Interviewer: The target is a chemotaxis protein from Alcaligenaceae: MTTPAPMNRQQRRQLEQQRARQRAQRRVERPVHIPMMRKLRDQISLDMHLALARLRTAPHDDARTDLASTIHTVGVAIANNRRFAEELDHLNAGAEALQAYAASAPLTDEQLAVLAHTCAVIDTILGLIDVPTLWQAEKVAIALVRQQRAAQEQRA

The starting nanobody is: QVQLVESGGGLVQPGGSLRLSCVASGFTFSTDNPAEPGWFRQAPGKEREGLSLIDDGPSGETSYSDSVKGRFTISRDNAKNTVYLQMNSLKPEDTAVYYCVAYLLRGARFYAYWGQGTQVTVSS

Backbone model:
Amino acid sequence: MTTPAPMNRQQRRQLEQQRARQRAQRRVERPVHIPMMRKLRDQISLDMHLALARLRTAPHDDARTDLASTIHTVGVAIANNRRFAEELDHLNAGAEALQAYAASAPLTDEQLAVLAHTCAVIDTILGLIDVPTLWQAEKVAIALVRQQRAAQEQRA
Amino acid sequence: QVQLVESGGGLVQPGGSLRLSCVASGFTFSTDNPAEPGWFRQAPGKEREGLSLIDDGPSGETSYSDSVKGRFTISRDNAKNTVYLQMNSLKPEDTAVYYCVAYLLRGARFYAYWGQGTQVTVSS
């Protein structure tokens, strides 16, 4: 049992390739993305919780934007999966709380409670989805926000 | 009510091509109710896999999953309220039910709609 040094992504891929050589013709073993997804998950989670912490103490447009971007991206990533319907409701509640945010004041205690719960739900979801799903979701979320803004400006 | 109807699936030999169509009703992919089209698939016993999730930007290689990049192309025809997935160089591992999905952002809330799916089977 090898425990002292963590396996990097390259080493994990090599192990998967060795095992796939023995049985790949009959089935494809899904790559183990846990180390790469864990590192990315930790960075996303850290950035999200830092943004929430900043909003607790003072108005920060950048922190609001960062948190909203995370909620939107994860929301898109799970929106087409009925397994996550309850989680999507929580994320949508967080997005609504952020939309109500007044740039001149900190979040209310109620808004903070909703957003803190949203962040906890996101942490759970990040353990259940993979990197390609997140990257594709980010592109869709950006496009949706851009199109919504353009449509509102055209109709206003 | 929002409806998406996929069609164009079937049985095809490896190396073949299929073109899937997705007709939307109850909303418009264009300016009336902005939505982002996409495609995902689900093979028996596997989790869903997102394939293509992009609307109006250049369809770059980052707009497709690695498993289909270079072989599949998403497009749309706003006059027909239809989205397409052109699938070339099909492989047995592409066998799955294919779903058209539309993502909608209304206010701050995200929604997704998808249809019944269309079966694609790639076999000799």
């Amino acid at each position: 049992m090898t425990t002292p040094a963590p396996m990097n992504r390259q080493q994990r891929r090599q192990l998967e390739q060795q095992r796939a050589r023995q049985r790949a013709q009959r089935r494809v073993e899904r790559p183990v993305h846990i180390p790469m997804m864990r590192k990315l998950r930790d960075q996303i989670s850290l950035d999200m919780h830092l943004a929430l912490a900043r909003l607790r103490t003072a108005p920060h447009d950048d922190a609001r934007t960062d948190l909203a971007s995370t909620i939107h991206t994860v929301g898109v990533a799970i929106a087409n999966n009925r397994r996550f319907a309850e989680e999507l409701d929580h994320l949508n509640a967080g997005a609504e709380a952020l939309q109500a945010y007044a740039a001149s004041a900190p979040l209310t205690d109620e808004q903070l409670a909703v957003l803190a719960h949203t962040c906890a739900v996101i942490d759970t979801i990040l353990g259940l989805i993979d990197v390609p799903t997140l990257w594709q979701a980010e592109k869709v979320a950006i496009a949706l926000v851009r199109q919504q803004r353009a449509a509102q400006e055209q109709r206003a | 009510q929002v409806q998406l109807v996929e069609s164009g699936g079937g049985l095809v030999q490896p190396g073949g091509s299929l073109r899937l169509s997705c007709v939307a009703s109850g909303f418009t992919f264009s300016t009336d109710n902005p939505a982002e089209p996409g495609w995902f698939r689900q093979a028996p016993g596997k989790e869903r896999e997102g394939l293509s999730l992009i609307d109006d930007g250049p369809s770059g290689e980052t707009s497709y999953s690695d498993s289909v990049k270079g072989r599949f192309t998403i497009s749309r025809d706003n006059a027909k309220n239809t989205v397409y997935l052109q699938m070339n160089s099909l492989k047995p591992e592409d066998t799955a039910v294919y779903y058209c999905v539309a993502y909608l952002l209304r206010g701050a809330r995200f929604y997704a709609y998808w249809g019944q799916g269309t079966q694609v089977t790639v076999s000799s």

All structures and binding outcomes here are computational predictions, and none has been measured.

Numbering sequentially along each chain, the first step is Y103T+R106K in the binder's CDR3. What happens?

Designer: The pair is predicted to be tolerated, with no gain, so the starting design remains the incumbent. The pose changes, however. Y103 lies against target V76, A79, N80 and V140 and hydrogen-bonds to N80, whereas T103 meets target L40 and hydrogen-bonds to W135. Position 106 goes from grazing target Q148 to grazing D66. The tie therefore doesn't show that threonine can do tyrosine's job at the original site.

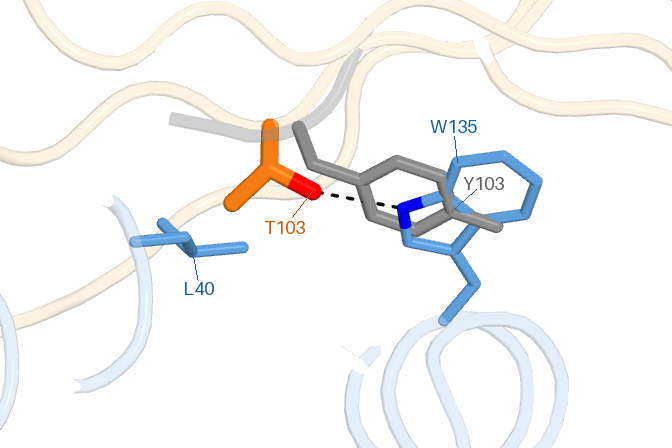
Y103T near target L40 and W135, with the old binder laid onto the new pose; old side chains are gray, new ones orange and target residues blue. These views use one predicted model apiece and draw its polar contacts as dashes; the discussion ignores those that don't recur across predictions.

Interviewer: What about N33L in CDR1?

Designer: It underperforms in silico. N33 has no consistent contact with the target, yet the leucine variant cannot be placed reliably. The contacts don't explain this, though a polar residue here may help shape the loop.

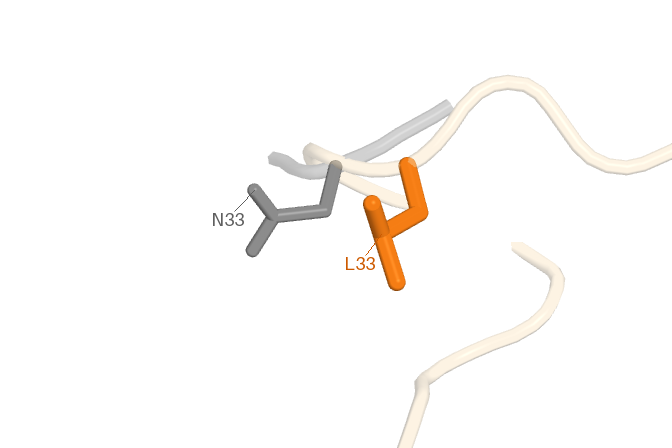
N33L, with no target residue near enough to be drawn.

Interviewer: How does E36W+L105S, spanning CDR1 and CDR3, compare?

Designer: It scores below the incumbent. E36 rests on target V140, A143 and L144 and hydrogen-bonds to Q147, while binder L105 sits against target L144, V145 and Q148. The variant has no dependable pose. Tryptophan may crowd that helix, or serine may give up hydrophobic packing, but the two effects can't be separated.

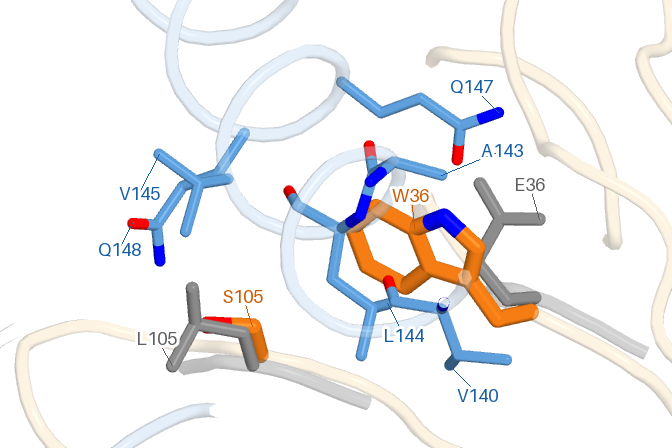
E36W+L105S laid onto the earlier pose, with target V140, A143, L144, V145, Q147 and Q148.

Interviewer: And E36V alone?

Designer: Computed binding goes up, and this becomes the incumbent. Valine keeps the contacts with target V140 and L144, giving up A143 and the hydrogen bond to Q147. Binder R48 also loses touch with target N81. A compact nonpolar side chain probably suits the valine and leucine opposite it better than a carboxylate, which is costly to remove from water.

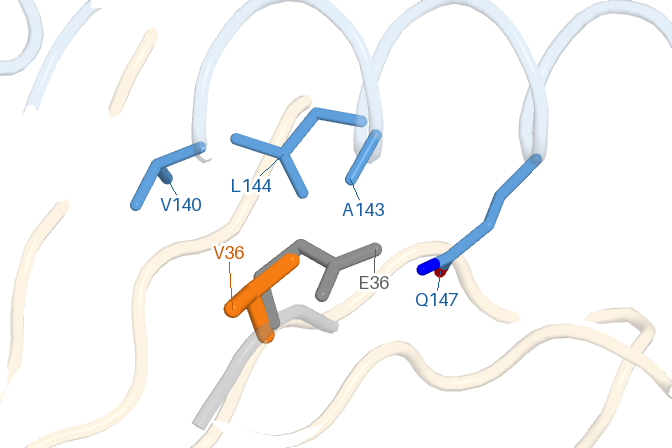
E36V beside target V140, A143, L144 and Q147.

Interviewer: With V36 in place, what does T31P do in CDR1?

Designer: Its predicted effect is neutral, and it isn't kept. Threonine only brushes target A151, and proline brushes Q147 and A151. Little seems to depend on this peripheral side chain.

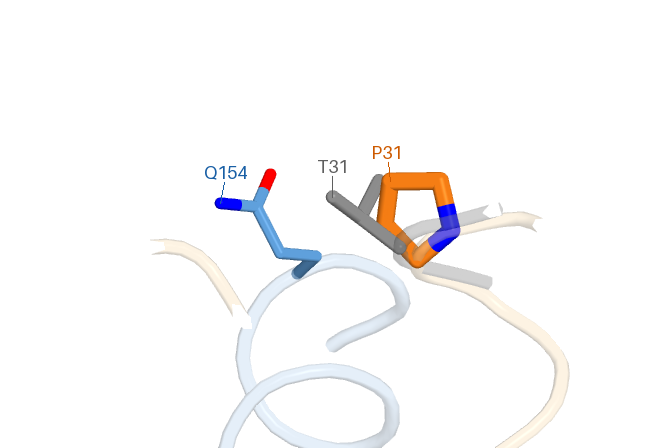
T31P, shown with target Q154.

Interviewer: How does L104Q in CDR3 fare?

Designer: It is predicted to be damaging. L104 makes only glancing contact with target L144, but with glutamine the complex becomes uncertain. So little contact hardly explains the loss. The leucine might instead support the binder's own loop.

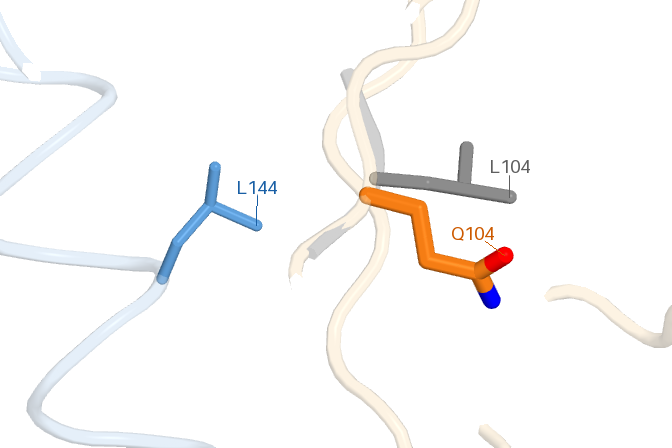
L104Q next to target L144.

Interviewer: Further along that loop, what comes of A108T?

Designer: Computed binding drops sharply. The alanine nestles against target A95, E96 and Q99, and no convincing arrangement emerges with threonine. My inference is that the loop runs too close to this helix to admit a larger, branched side chain.

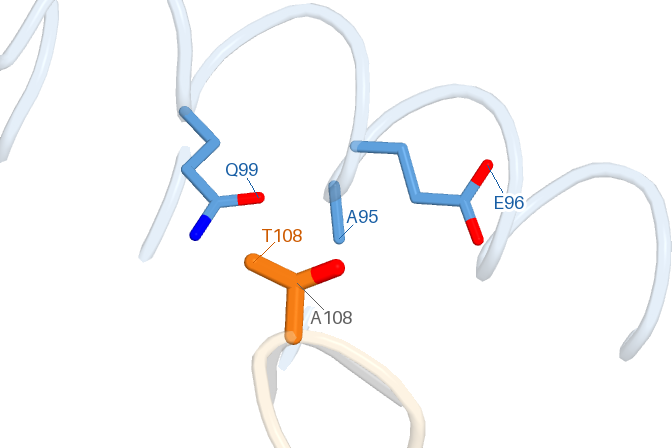
A108T facing target A95, E96 and Q99.

Interviewer: What is the result for L105I?

Designer: It scores far below the incumbent. Leucine fits against target L144, V145 and Q148, while the isoleucine variant has no well-defined placement. The two are equal in size and similarly hydrophobic, but isoleucine branches nearer the backbone, so shape appears to matter here.

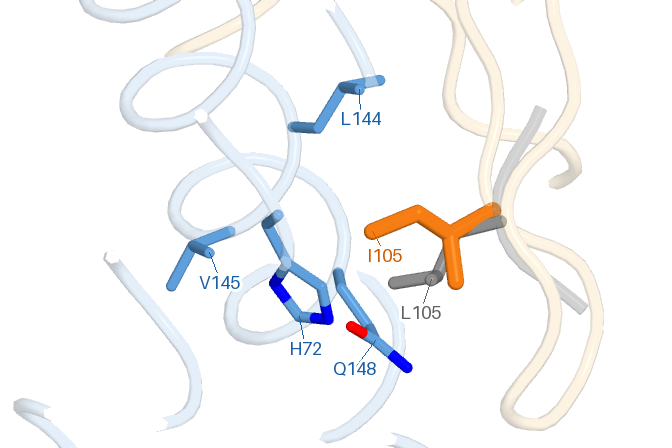
L105I among target H72, L144, V145 and Q148.

Interviewer: And G107Q, also in CDR3?

Designer: The predicted effect is strongly negative. G107 hydrogen-bonds through its backbone to target Q148, and with glutamine the pose is unresolved. Glycine permits tight turns and close approaches that other residues resist, and either could be needed for that bond.

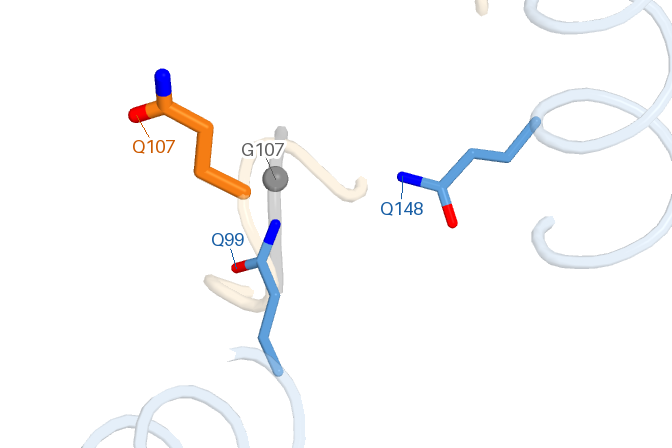
G107Q with target Q99 and Q148.

Interviewer: Back at position 108, what does A108G give?

Designer: It underperforms by a wide margin in silico. Glycine removes the methyl group facing target A95, E96 and Q99, and no reliable complex is predicted. Taken with the threonine result, this suggests a narrow size window: alanine fills the space, while glycine leaves a gap or loosens the loop.

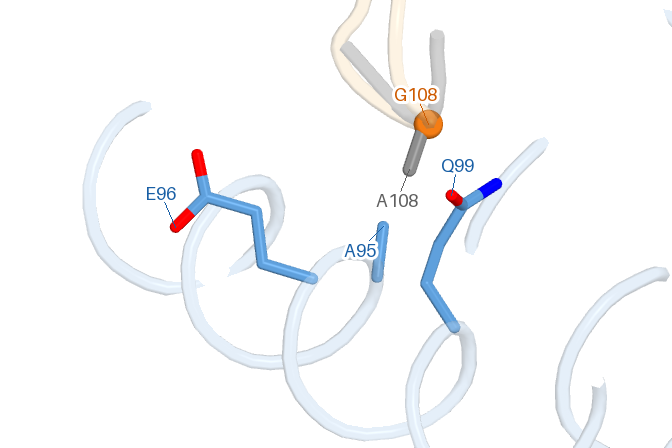
A108G opposite target A95, E96 and Q99.

Interviewer: What about the combination A108G+F110L?

Designer: That also scores far below the incumbent. Besides the alanine's contacts, it puts at stake F110's packing against target H72, V76 and L144 and its backbone hydrogen bond to N92. The variant's placement is uncertain. Since A108G alone brings a large predicted loss, this step says little about leucine at 110.

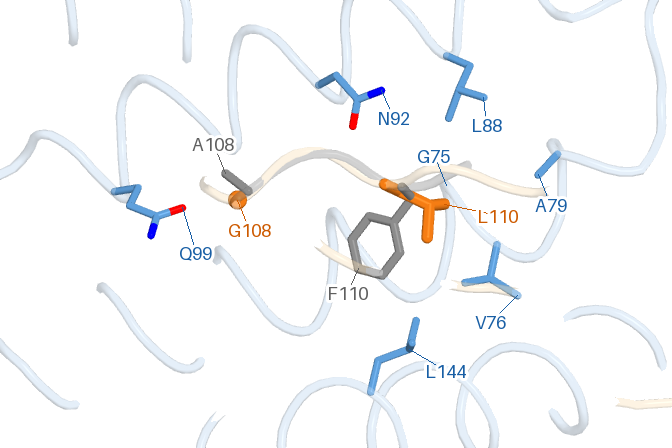
A108G+F110L with target G75, V76, A79, L88, N92, Q99 and L144.

Interviewer: How does D56A+A112L, in CDR2 and CDR3, turn out?

Designer: It greatly outperforms the incumbent in silico, so both substitutions are carried forward with E36V. L112 meets the same target residues as the alanine, A79 and N80, plausibly covering them more fully. D56 leans on target Q147, which A56 only skims.

Elsewhere, binder P34 gains contact with target L144, and binder D55 with target A143. Binder R48 loses its hydrogen bond to the target's N80 backbone, and binder L53 leaves target V140. Fuller packing at 112 could be responsible, as could shedding a charge at 56, but neither substitution is seen alone.

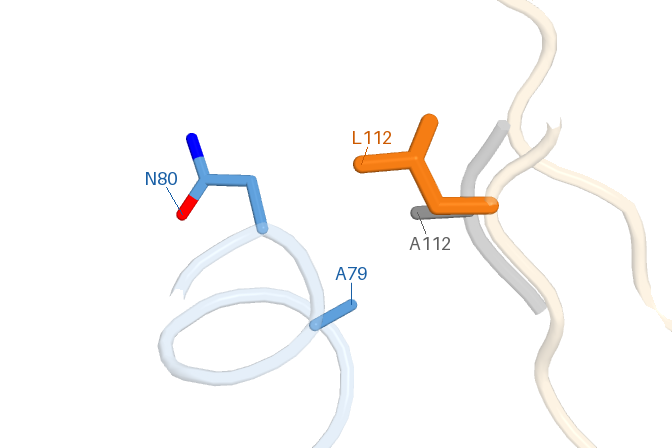
A112L against target A79 and N80.

Interviewer: On that background, what does P34L+R109S do?

Designer: Computed binding falls steeply. In CDR1, P34 contacts target L144, Q147 and Q148. In CDR3, R109 lies along target N92 and E96, forming a salt bridge with the latter. The variant yields no trustworthy pose. Leucine lacks proline's rigidity and serine cannot pair charges, so either change might account for it.

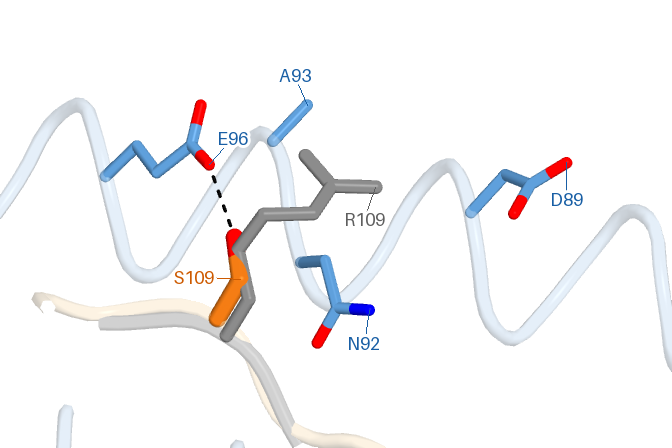
R109S near target D89, N92, A93 and E96.

Interviewer: What happens with Y103D?

Designer: It is predicted to be severely damaging. In the incumbent, the ring covers target V76 and V140, and with aspartate the binder can't be positioned with confidence. A short, charged side chain probably suits those valines poorly. Uncharged threonine is tolerated in the first step, but alongside R106K and in another pose, so neither variant is shown to preserve this packing.

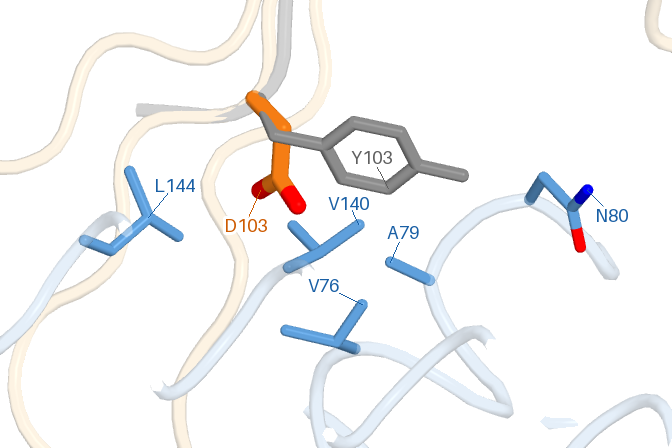
Y103D laid onto the earlier pose, with target V76, A79, N80, V140 and L144.

Interviewer: And P34L+G57D, across CDR1 and CDR2?

Designer: The pair underperforms heavily in silico. It replaces the proline resting on target L144, Q147 and Q148 and a glycine that just reaches Q147, leaving no clear binding geometry. Both variants containing P34L fare badly, which casts suspicion on it, though each has a second substitution that could be to blame.

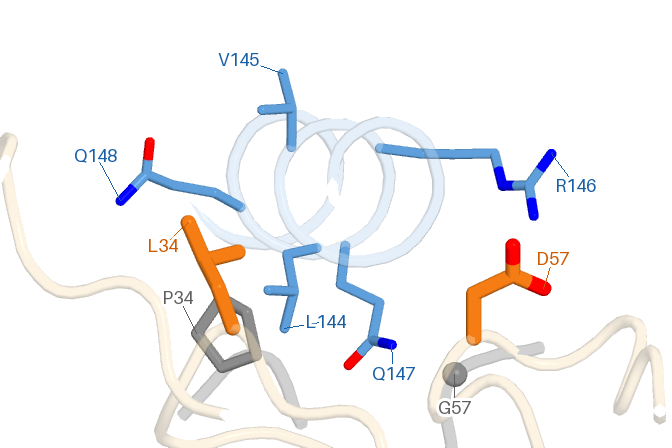
P34L+G57D laid onto the earlier pose, with target L144 through Q148.

Interviewer: What is the effect of S59T in CDR2?

Designer: Computed binding is essentially unchanged, and the incumbent stays. Serine has a marginal contact with target R146, and threonine has no persistent one, so the added methyl apparently has little to act on.

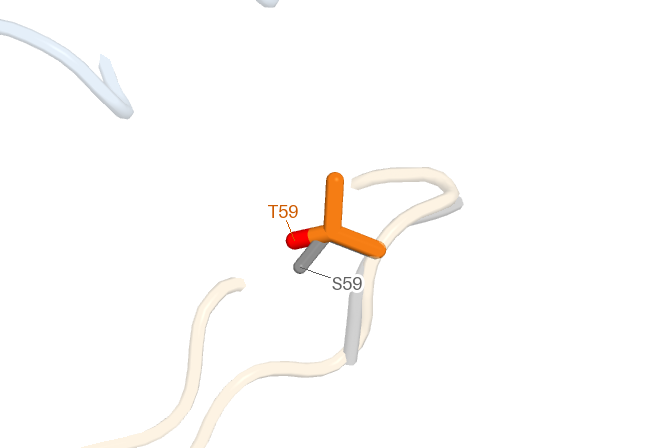
S59T, with the old binder laid onto the new pose and no target residue close enough to draw.

Interviewer: How does F110I in CDR3 compare?

Designer: It is predicted to be strongly advantageous and becomes the incumbent. Isoleucine retains the packing against target H72 and V76 and the backbone hydrogen bond to N92, while losing L144. Target H72 also gains contact with binder L105 and a hydrogen bond from the backbone of binder A108. The smaller side chain may let the neighboring loop settle closer to the target.

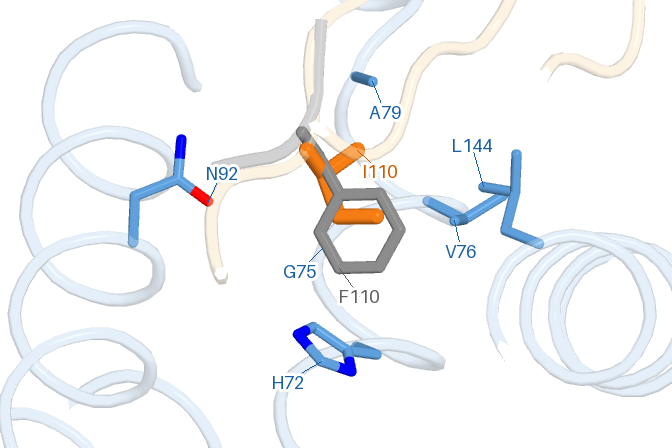
F110I among target H72, G75, V76, A79, N92 and L144.

Interviewer: Which design comes out best overall?

Designer: The one carrying E36V+D56A+F110I+A112L, which scores far above the start and has a confidently predicted interface. Its sequence is: QVQLVESGGGLVQPGGSLRLSCVASGFTFSTDNPAVPGWFRQAPGKEREGLSLIDAGPSGETSYSDSVKGRFTISRDNAKNTVYLQMNSLKPEDTAVYYCVAYLLRGARIYLYWGQGTQVTVSS

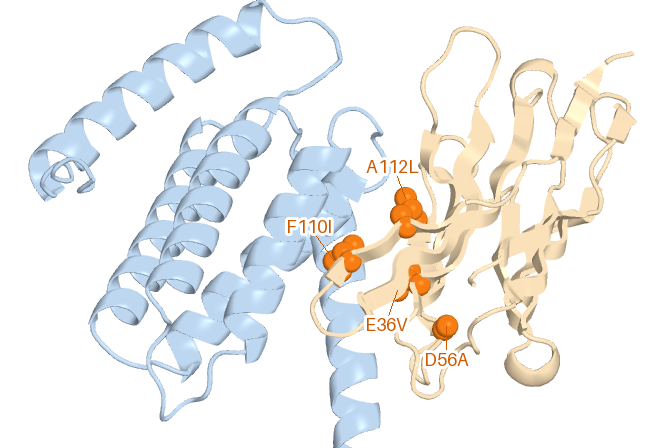
The whole final complex, with the target pale blue, the binder pale orange and side chains that differ from the start as orange spheres.

Interviewer: What does this target want from a binder?

Designer: The predictions favor closely fitted nonpolar side chains against its helices. Binder V36 covers target V140 and L144, the binder's Y103 ring spans target V76 and V140, and binder L105 meets target H72, L144, V145 and Q148. At binder position 110, isoleucine is preferred to phenylalanine against target H72 and V76. Leucine at 112, facing target A79 and N80, is favored together with alanine at 56.

They also favor keeping the binder's G107 and A108, small residues whose backbones hydrogen-bond to target Q148 and H72. The final model has salt bridges from binder D32, D55 and R109 to target R155, R146 and E96, respectively, although no step isolates their value. Keeping the binder's P34 looks prudent too.

In the binder, the predictions argue against aspartate at 103, branching near the backbone at 105, added bulk at 107 and a size change in either direction at 108. Even N33 and L104, which make little or no target contact, score better when left alone.